# Designing a minibinder against a bacterial PPC domain-containing protein

The target was a PPC domain-containing protein from bacteria.

Target sequence: MRAFELKNPNGISMFILNLEPDELLLESLQNFIREKGIKNGCIVSGIGTLKKLVYHRVTTVEPNPTNEFLEVQGPIELSSMQGLVVDFQPHIHFVASDLKSTYSGHLENGSIVLYLAEVLILKLEDINLKRIPDEKGISFINLLQE

Starting binder: NKIERILRNIEAVLNSLEDAIEQYKRAGKTENAEENFVQRVAHFLDQIEELVERLIAAIEEALQ

Structure prediction before any mutation:
């Protein structure tokens, strides 16, 4: 287990985003993160509807991970979305569904908003986190000294 | 307006492509990291193609 104490009692800003029809879900968040300088943050909640869902999921329990990229055409209900922002990079997992199935996994670029999406993001100030790959290419969170 | 939204989406895709390139440069150079990167690039190219088609259609509509 890796654990980091974040000592910043006054360094939290909150943002509510309302994404509109035909906006790109992850790309809009990535742009907002860049525009607001959110080096480290938290995606607390995300809900909405999608025309298209693009995601990946792990496909093995072996030490070297493999993934499957998936695309689902809407209408899709986005019932949960959460994640962390480290070094300006969002890592987001979700749960979504249609009348046929439930989908969950790692959110990818290419997902499109149908009617709206509503997202709460926290900006965490004055911390320095970075993802550093191990020998297998798995990127773990590390706290960097300034 | 519709044209402005499509242009913002194109910019967002290009910025996300740049981020994916940086992530790949930082990752361990495994076969899985390369496969993931290649699949992401393919998705970015598909997004650009679709957005360009939508942009052309929106411009044609605005010229009516």
């Amino acid at each position: 287990m890796r654990a980091f104490e974040l000592k910043n009692p006054n360094g939290i800003s909150m943002f509510i985003l309302n994404l509109e029809p035909d906006e790109l879900l992850l790309e809009s968040l990535q742009n907002f993160i860049r525009e607001k300088g959110i080096k480290n943050g938290c995606i607390v909640s995300g809900i909405g509807t999608l025309k298209k869902l693009v995601y990946h999921r792990v496909t093995t329990v072996e030490p070297n991970p493999t993934n499957e990229f998936l695309e689902v055409q809407g209408p899709i209900e986005l019932s949960s979305m959460q994640g962390l922002v480290v070094d300006f990079q969002p890592h987001i997992h979700f749960v979504a569904s249609d009348l046929k199935s439930t989908y969950s996994g790692h959110l990818e670029n290419g997902s499109i908003v149908l009617y709206l999406a509503e997202v709460l993001i926290l900006k965490l100030e004055d911390i320095n986190l970075k993802r550093i790959p191990d020998e297998k290419g798995i990127s773990f969170i590390n706290l960097l000294q300034e | 307006n519709k044209i402005e939204r499509i242009l913002r989406n194109i910019e967002a895709v290009l910025n996300s492509l740049e981020d994916a390139i940086e992530q790949y440069k930082r990752a361990g150079k495994t076969e899985n990291a390369e496969e993931n990167f290649v699949q992401r690039v393919a998705h970015f190219l598909d997004q650009i193609e679709e957005l360009v088609e939508r942009l052309i259609a929106a411009i044609e509509e605005a010229l009516q």

All structures and binding outcomes here came from computation, and none was measured.

## The two helices and their polar edges

Round 1 made N9V+Q39M. Binder Asn9, on helix 1, had hydrogen-bonded to the target's Asp22 backbone and lain against Leu24, while Gln39, on helix 2, rested on target Phe69. The predicted effect was negative, and no reliable pose emerged. Valine cannot make that side-chain hydrogen bond, though either change could have been responsible.

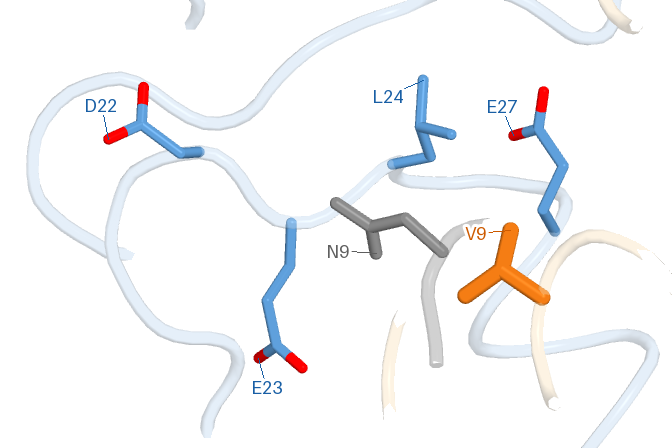
N9V near Asp22 and Leu24, with the old side chain gray, the new one orange and target residues blue. The close-ups each come from a single predicted structure, whose polar contacts are dashed; the text follows the consensus of the predictions, so the two can differ.

Round 2 tried Q39H at the same contact with target Phe69. Predicted binding was essentially unchanged. Histidine also leaned on the ring, apparently an even trade between polar side chains.

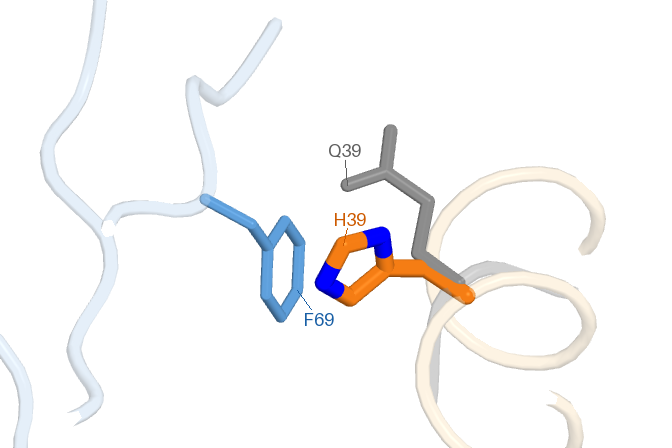
Q39H beside target Phe69.

In round 3, R26K replaced the binder arginine that formed a salt bridge with target Asp87. It scored level with the best design so far. Lysine hardly reached Asp87, and binder Asn15 left target Arg34, suggesting that neither contact mattered much.

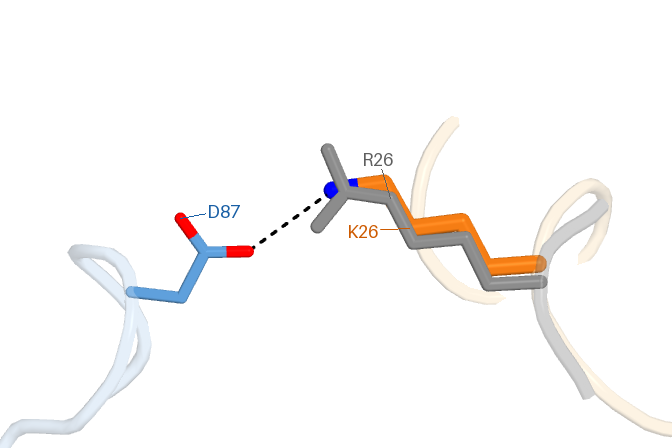
R26K beside target Asp87.

Round 4 combined R5K+E50S. Binder Arg5 had only grazed the target's Glu20 and Pro21, and Glu50 its Lys52. The predicted effect was neutral. Lys5 kept the positive charge and paired with target Glu20, while Ser50 made no lasting contact. The starting design stayed in place.

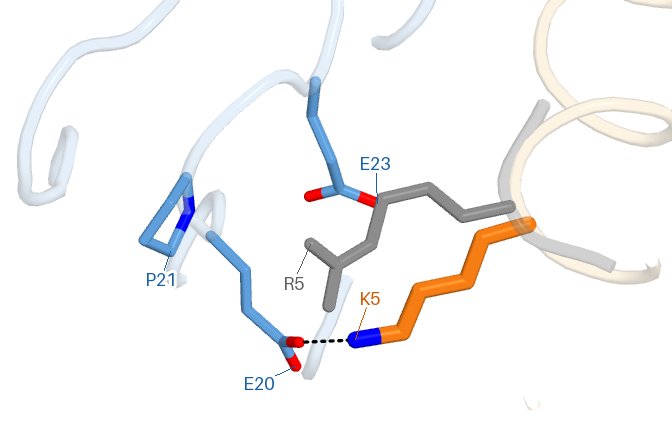
R5K near target Glu20, Pro21 and Glu23.

## Helix 2 and the surface around target Phe69

Round 5 introduced N32T+N36D. Binder Asn32 had lain against target Pro65 and hydrogen-bonded to its backbone, while Asn36 just brushed Asn67 and Phe69. The pair was predicted to improve binding and was carried forward. Thr32 preserved the old contacts, and Asp36 hydrogen-bonded to Asn67 and settled against it and Phe69. Binder Arg5 also paired with target Glu23. Aspartate is a strong hydrogen-bond acceptor, which may have helped, but neither change was tested alone.

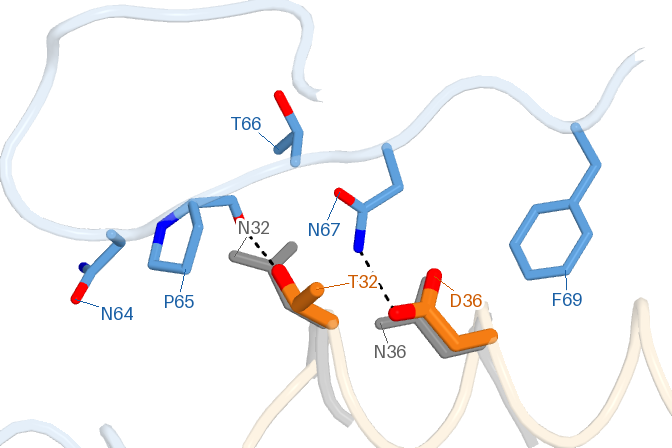
N32T+N36D near target Pro65, Asn67 and Phe69.

Round 6 returned to the glutamine on target Phe69 with Q39I. This design scored above the best design so far and replaced it. Isoleucine kept the contact, although binder His43 drew away from target Val54. A branched hydrocarbon probably suited the aromatic ring better than an amide did.

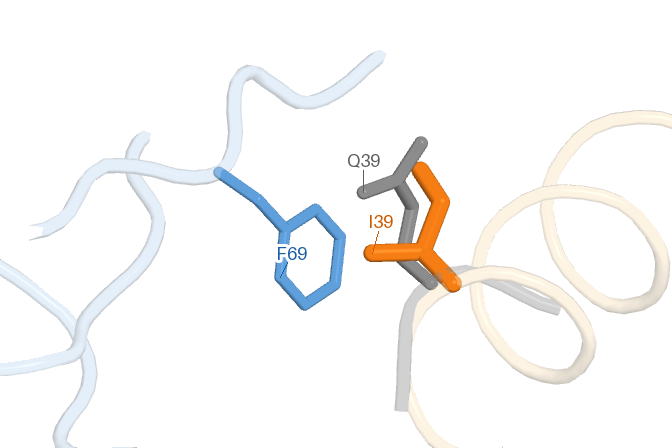
Q39I beside target Phe69.

Binder Arg40 both lay on target Phe69 and formed a salt bridge with Glu108, and round 7 made R40Q. The variant was predicted to bind much more weakly and had no dependable pose. Shorter and uncharged, glutamine presumably could not do both jobs.

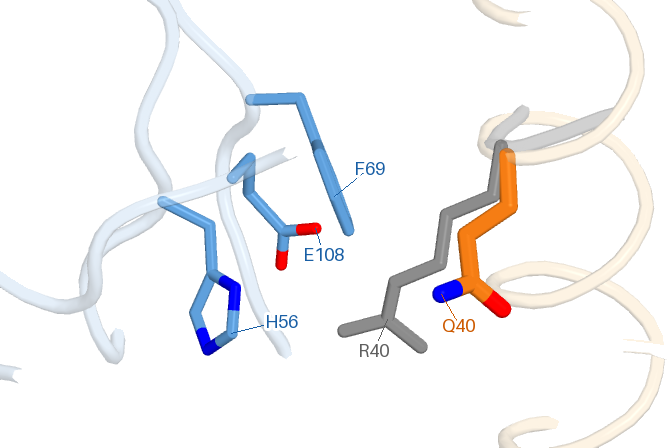
R40Q near target His56, Phe69 and Glu108.

## Helix 1 against the target's helix

Round 8 tested S16N, where the binder's serine had hydrogen-bonded to target Gln30. The predicted effect was strongly negative, and the binder could not be placed with confidence. Asparagine can also form hydrogen bonds, so its extra bulk was the likelier problem.

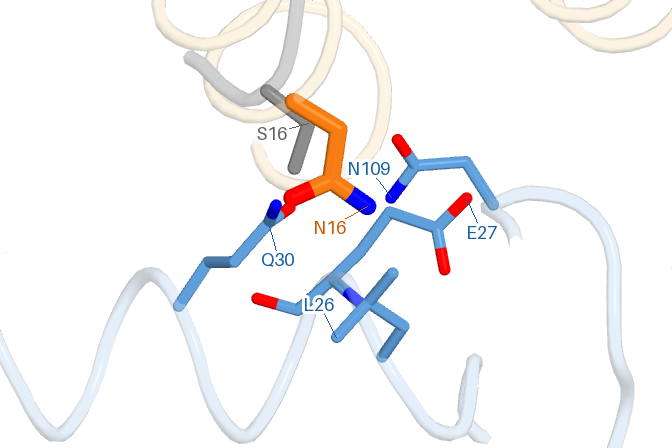
S16N laid onto the earlier design's pose, near target Glu27, Gln30 and Asn109.

In round 9, A12Y replaced a binder alanine that sat against target Glu27. Tighter binding was predicted, and the change was kept. Tyrosine spread across the target's Glu27, Ser28 and Asn31 and hydrogen-bonded to Asn31, which binder Asn15 released. Binder Asp19 switched from target Arg34 to Gln89. The ring likely helped by covering surface that alanine could not reach.

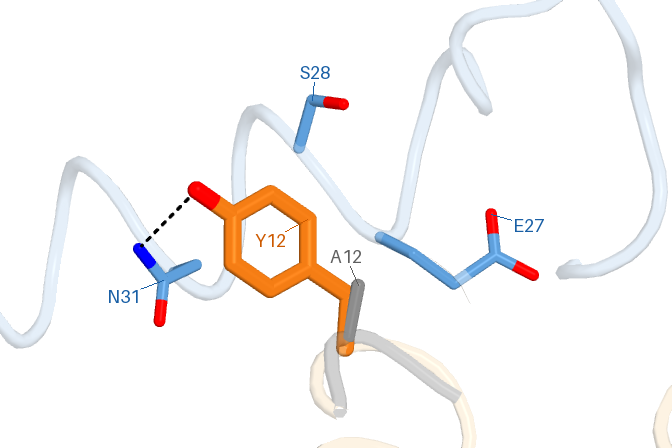
A12Y near target Glu27, Ser28 and Asn31.

Round 10 revisited the serine bonded to target Gln30 with S16T. It scored far below the best design so far. Threonine retained that bond and pressed against target Glu27. The binder's Asn15 and Asp19 regained their earlier partners, while Tyr12 lost its hydrogen bond. Even one added methyl group seemed to crowd this site.

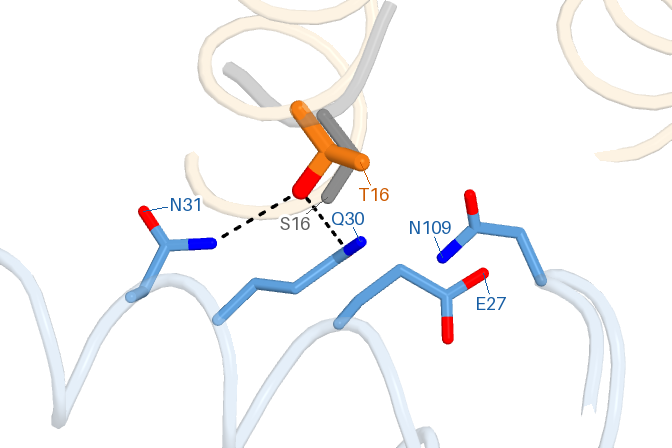
S16T near target Glu27, Gln30 and Asn109.

## The far end of helix 2 and its neighbors

Round 11 made A42T+Q47T. Binder Ala42 had no stable partner, whereas Gln47 hydrogen-bonded to target Glu27 and lay against Gly110. Predicted binding hardly moved, so neither was adopted. Thr42 stayed clear of the target, and Thr47 rested on its Leu24. Binder His43 regained target Val54, and Tyr12 lost its hydrogen bond. New packing may have offset the lost polar contacts.

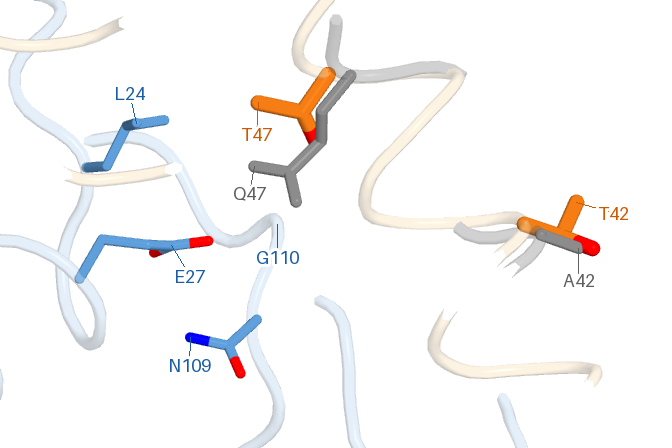
A42T+Q47T, with target Leu24, Glu27, Asn109 and Gly110.

Round 12 paired R5L+R54K. By then, binder Arg5 formed salt bridges with the target's Glu20 and Glu23, and Arg54 skimmed Asp22. The pair was predicted to impair binding. Leu5 only brushed that acidic loop, Lys54 made no lasting contact, and the binder's Tyr12 and Asp19 lost hydrogen bonds. Since lysine had been tolerated at position 5, losing the charge there was a plausible cause, though R54K may have contributed.

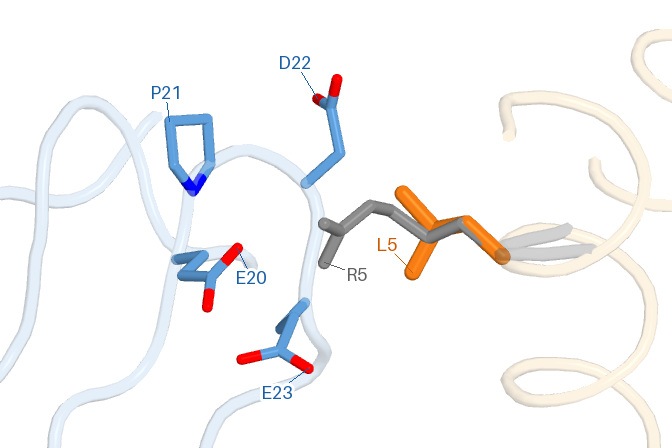
R5L near the target loop from Glu20 to Glu23.

Round 13 tried F44L+E50D, where binder Phe44 had rested on target Asn109 and Glu50 had grazed Lys52. Predicted binding fell sharply. Leucine still met Asn109, Asp50 had no steady partner, and binder His43 shifted from target Phe69 to Val54. Position 50 had accepted serine, so suspicion fell on the loss of the broad aromatic ring, although the pairing left that unproven.

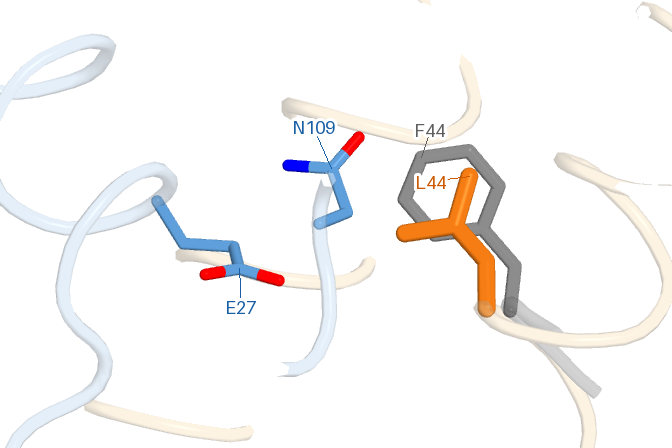
F44L near target Glu27 and Asn109.

## The connecting loop and the flanking helices

Round 14 made G28L+H43I. Gly28, in the binder's loop, had scarcely reached target Pro133, and His43 lay on Phe69. The predicted effect was positive, and both changes went forward. Leu28 nestled against the target's Glu135, Lys136 and Gly137, while Ile43 touched its surroundings only lightly. Giving the loop a side chain probably added useful packing, but the gain belonged to the pair.

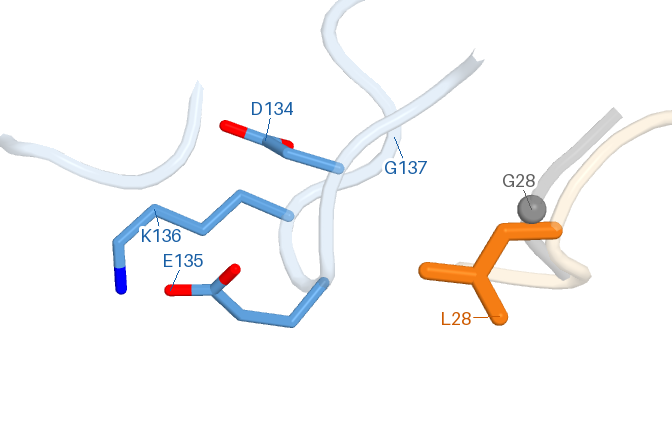
G28L near target Asp134, Glu135, Lys136 and Gly137.

Binder Val13 had made only glancing contact with the target's Leu24 and Glu27 when round 15 introduced V13K. Much weaker binding was predicted. Lysine lay against Leu24 and formed a salt bridge with Glu27, but binder Gln47 lost its bond to Glu27, and Asp19 and Leu28 also lost contacts. Fitting a long, charged side chain here likely cost more than the salt bridge returned.

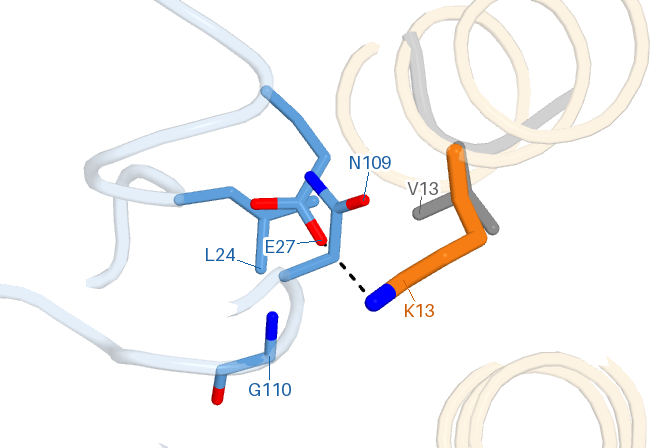
V13K near target Leu24, Glu27, Asn109 and Gly110.

Round 16 applied K2E to a binder lysine with no regular target partner. The predicted effect was negligible. Glutamate made no steady contact either, so the charge reversal was probably too remote to matter.

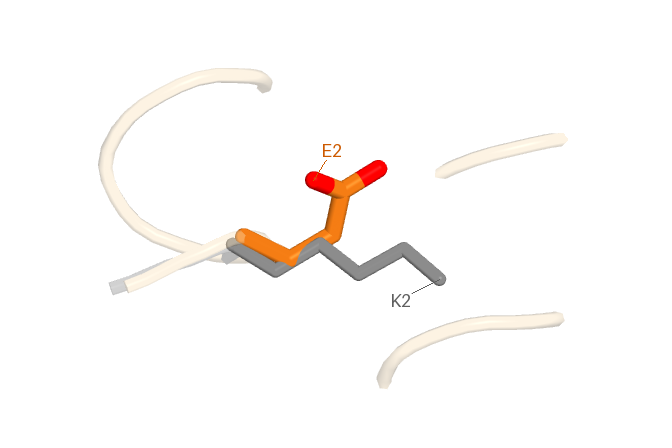
K2E, with no target residue close enough to be drawn.

Round 17 combined N15F+E31A. Binder Asn15 now only skimmed target Asn31, and binder Glu31 had no stable contact. The variant scored well below the best design so far, with no trustworthy pose. Phenylalanine might have crowded neighboring Tyr12, but the old contacts did not explain so large a loss.

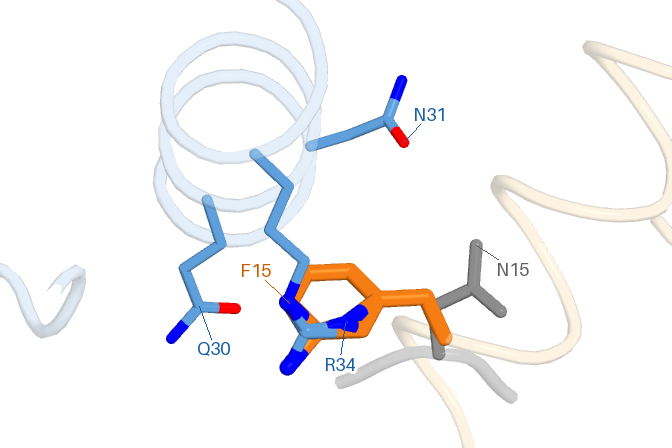
N15F near target Gln30, Asn31 and Arg34.

## The middle of the interface

Round 18 tested I39H+Q47T, altering the binder's isoleucine on target Phe69 and its glutamine at Glu27 and Gly110. The pair scored about even with the best design so far and was not kept. His39 stayed on Phe69, Thr47 again met target Leu24, and binder Ile43 settled onto the target's Val54 and Phe69. That packing may have compensated for losing Ile39.

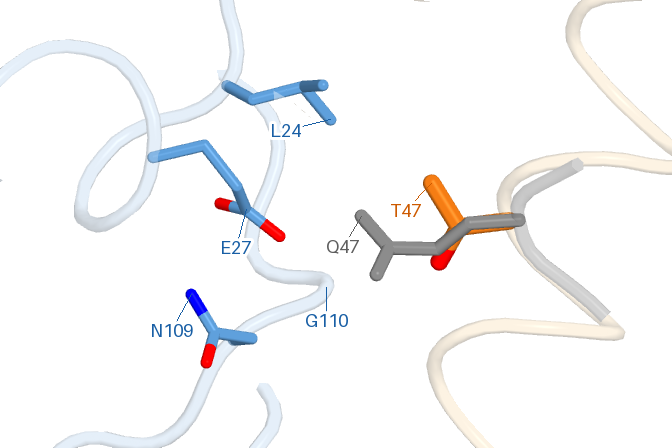
Q47T near target Leu24, Glu27, Asn109 and Gly110.

Round 19 made S16A+I39H, at the binder residues contacting the target's Gln30 and Phe69, respectively. Predicted binding stayed about the same, and neither change was retained. Alanine gave up the hydrogen bond and touched the target only faintly, while His39 remained on Phe69 and Ile43 again moved in. Set beside asparagine and threonine, this suggested that small size mattered more than hydrogen bonding at position 16.

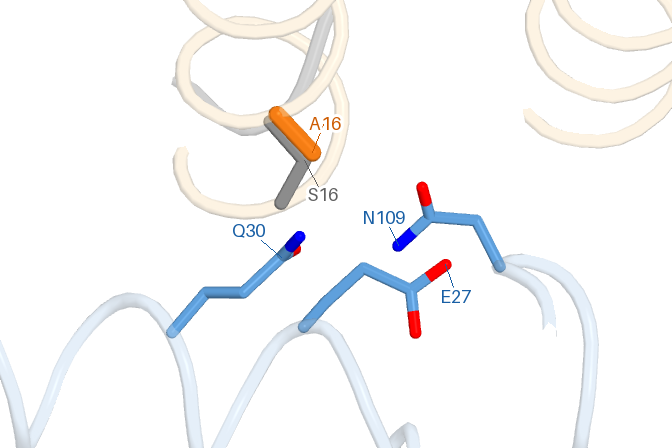
S16A near target Glu27, Gln30 and Asn109.

## What the target wants from a binder

The overall best came from round 14 and carried A12Y+G28L+N32T+N36D+Q39I+H43I. It scored far above the starting design, with a confidently modelled interface.

Final binder: NKIERILRNIEYVLNSLEDAIEQYKRALKTETAEEDFVIRVAIFLDQIEELVERLIAAIEEALQ

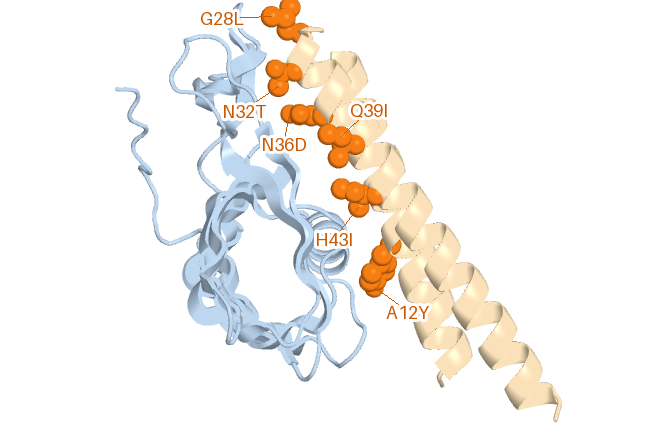
The final complex, with the target pale blue, the binder pale orange and side chains that differ from the start as orange spheres.

On binder helix 1, the predictions favored tyrosine at position 12, lying along the target's helix, and a very small residue at 16, facing its Gln30. With less certainty, they favored a positive charge at 5 and Asn9, both beside the target's acidic loop.

On helix 2, they favored Arg40 spanning the target's Phe69 and Glu108, and probably Phe44 over Asn109. Isoleucine suited position 39, although histidine was tolerated in pairs tested once Ile43 was present. Thr32 with Asp36 helped as a pair, as did Leu28 with Ile43. Binder positions 2, 26, 42 and 47 accepted the substitutions tried.

The predictions argued against anything larger than serine at 16, lysine at 13 and loss of the arginine at 40, and less clearly against phenylalanine at 15. Fit appeared to count for more than any single polar bond, since a new salt bridge accompanied a large predicted loss, while some existing bonds could be given up at little cost.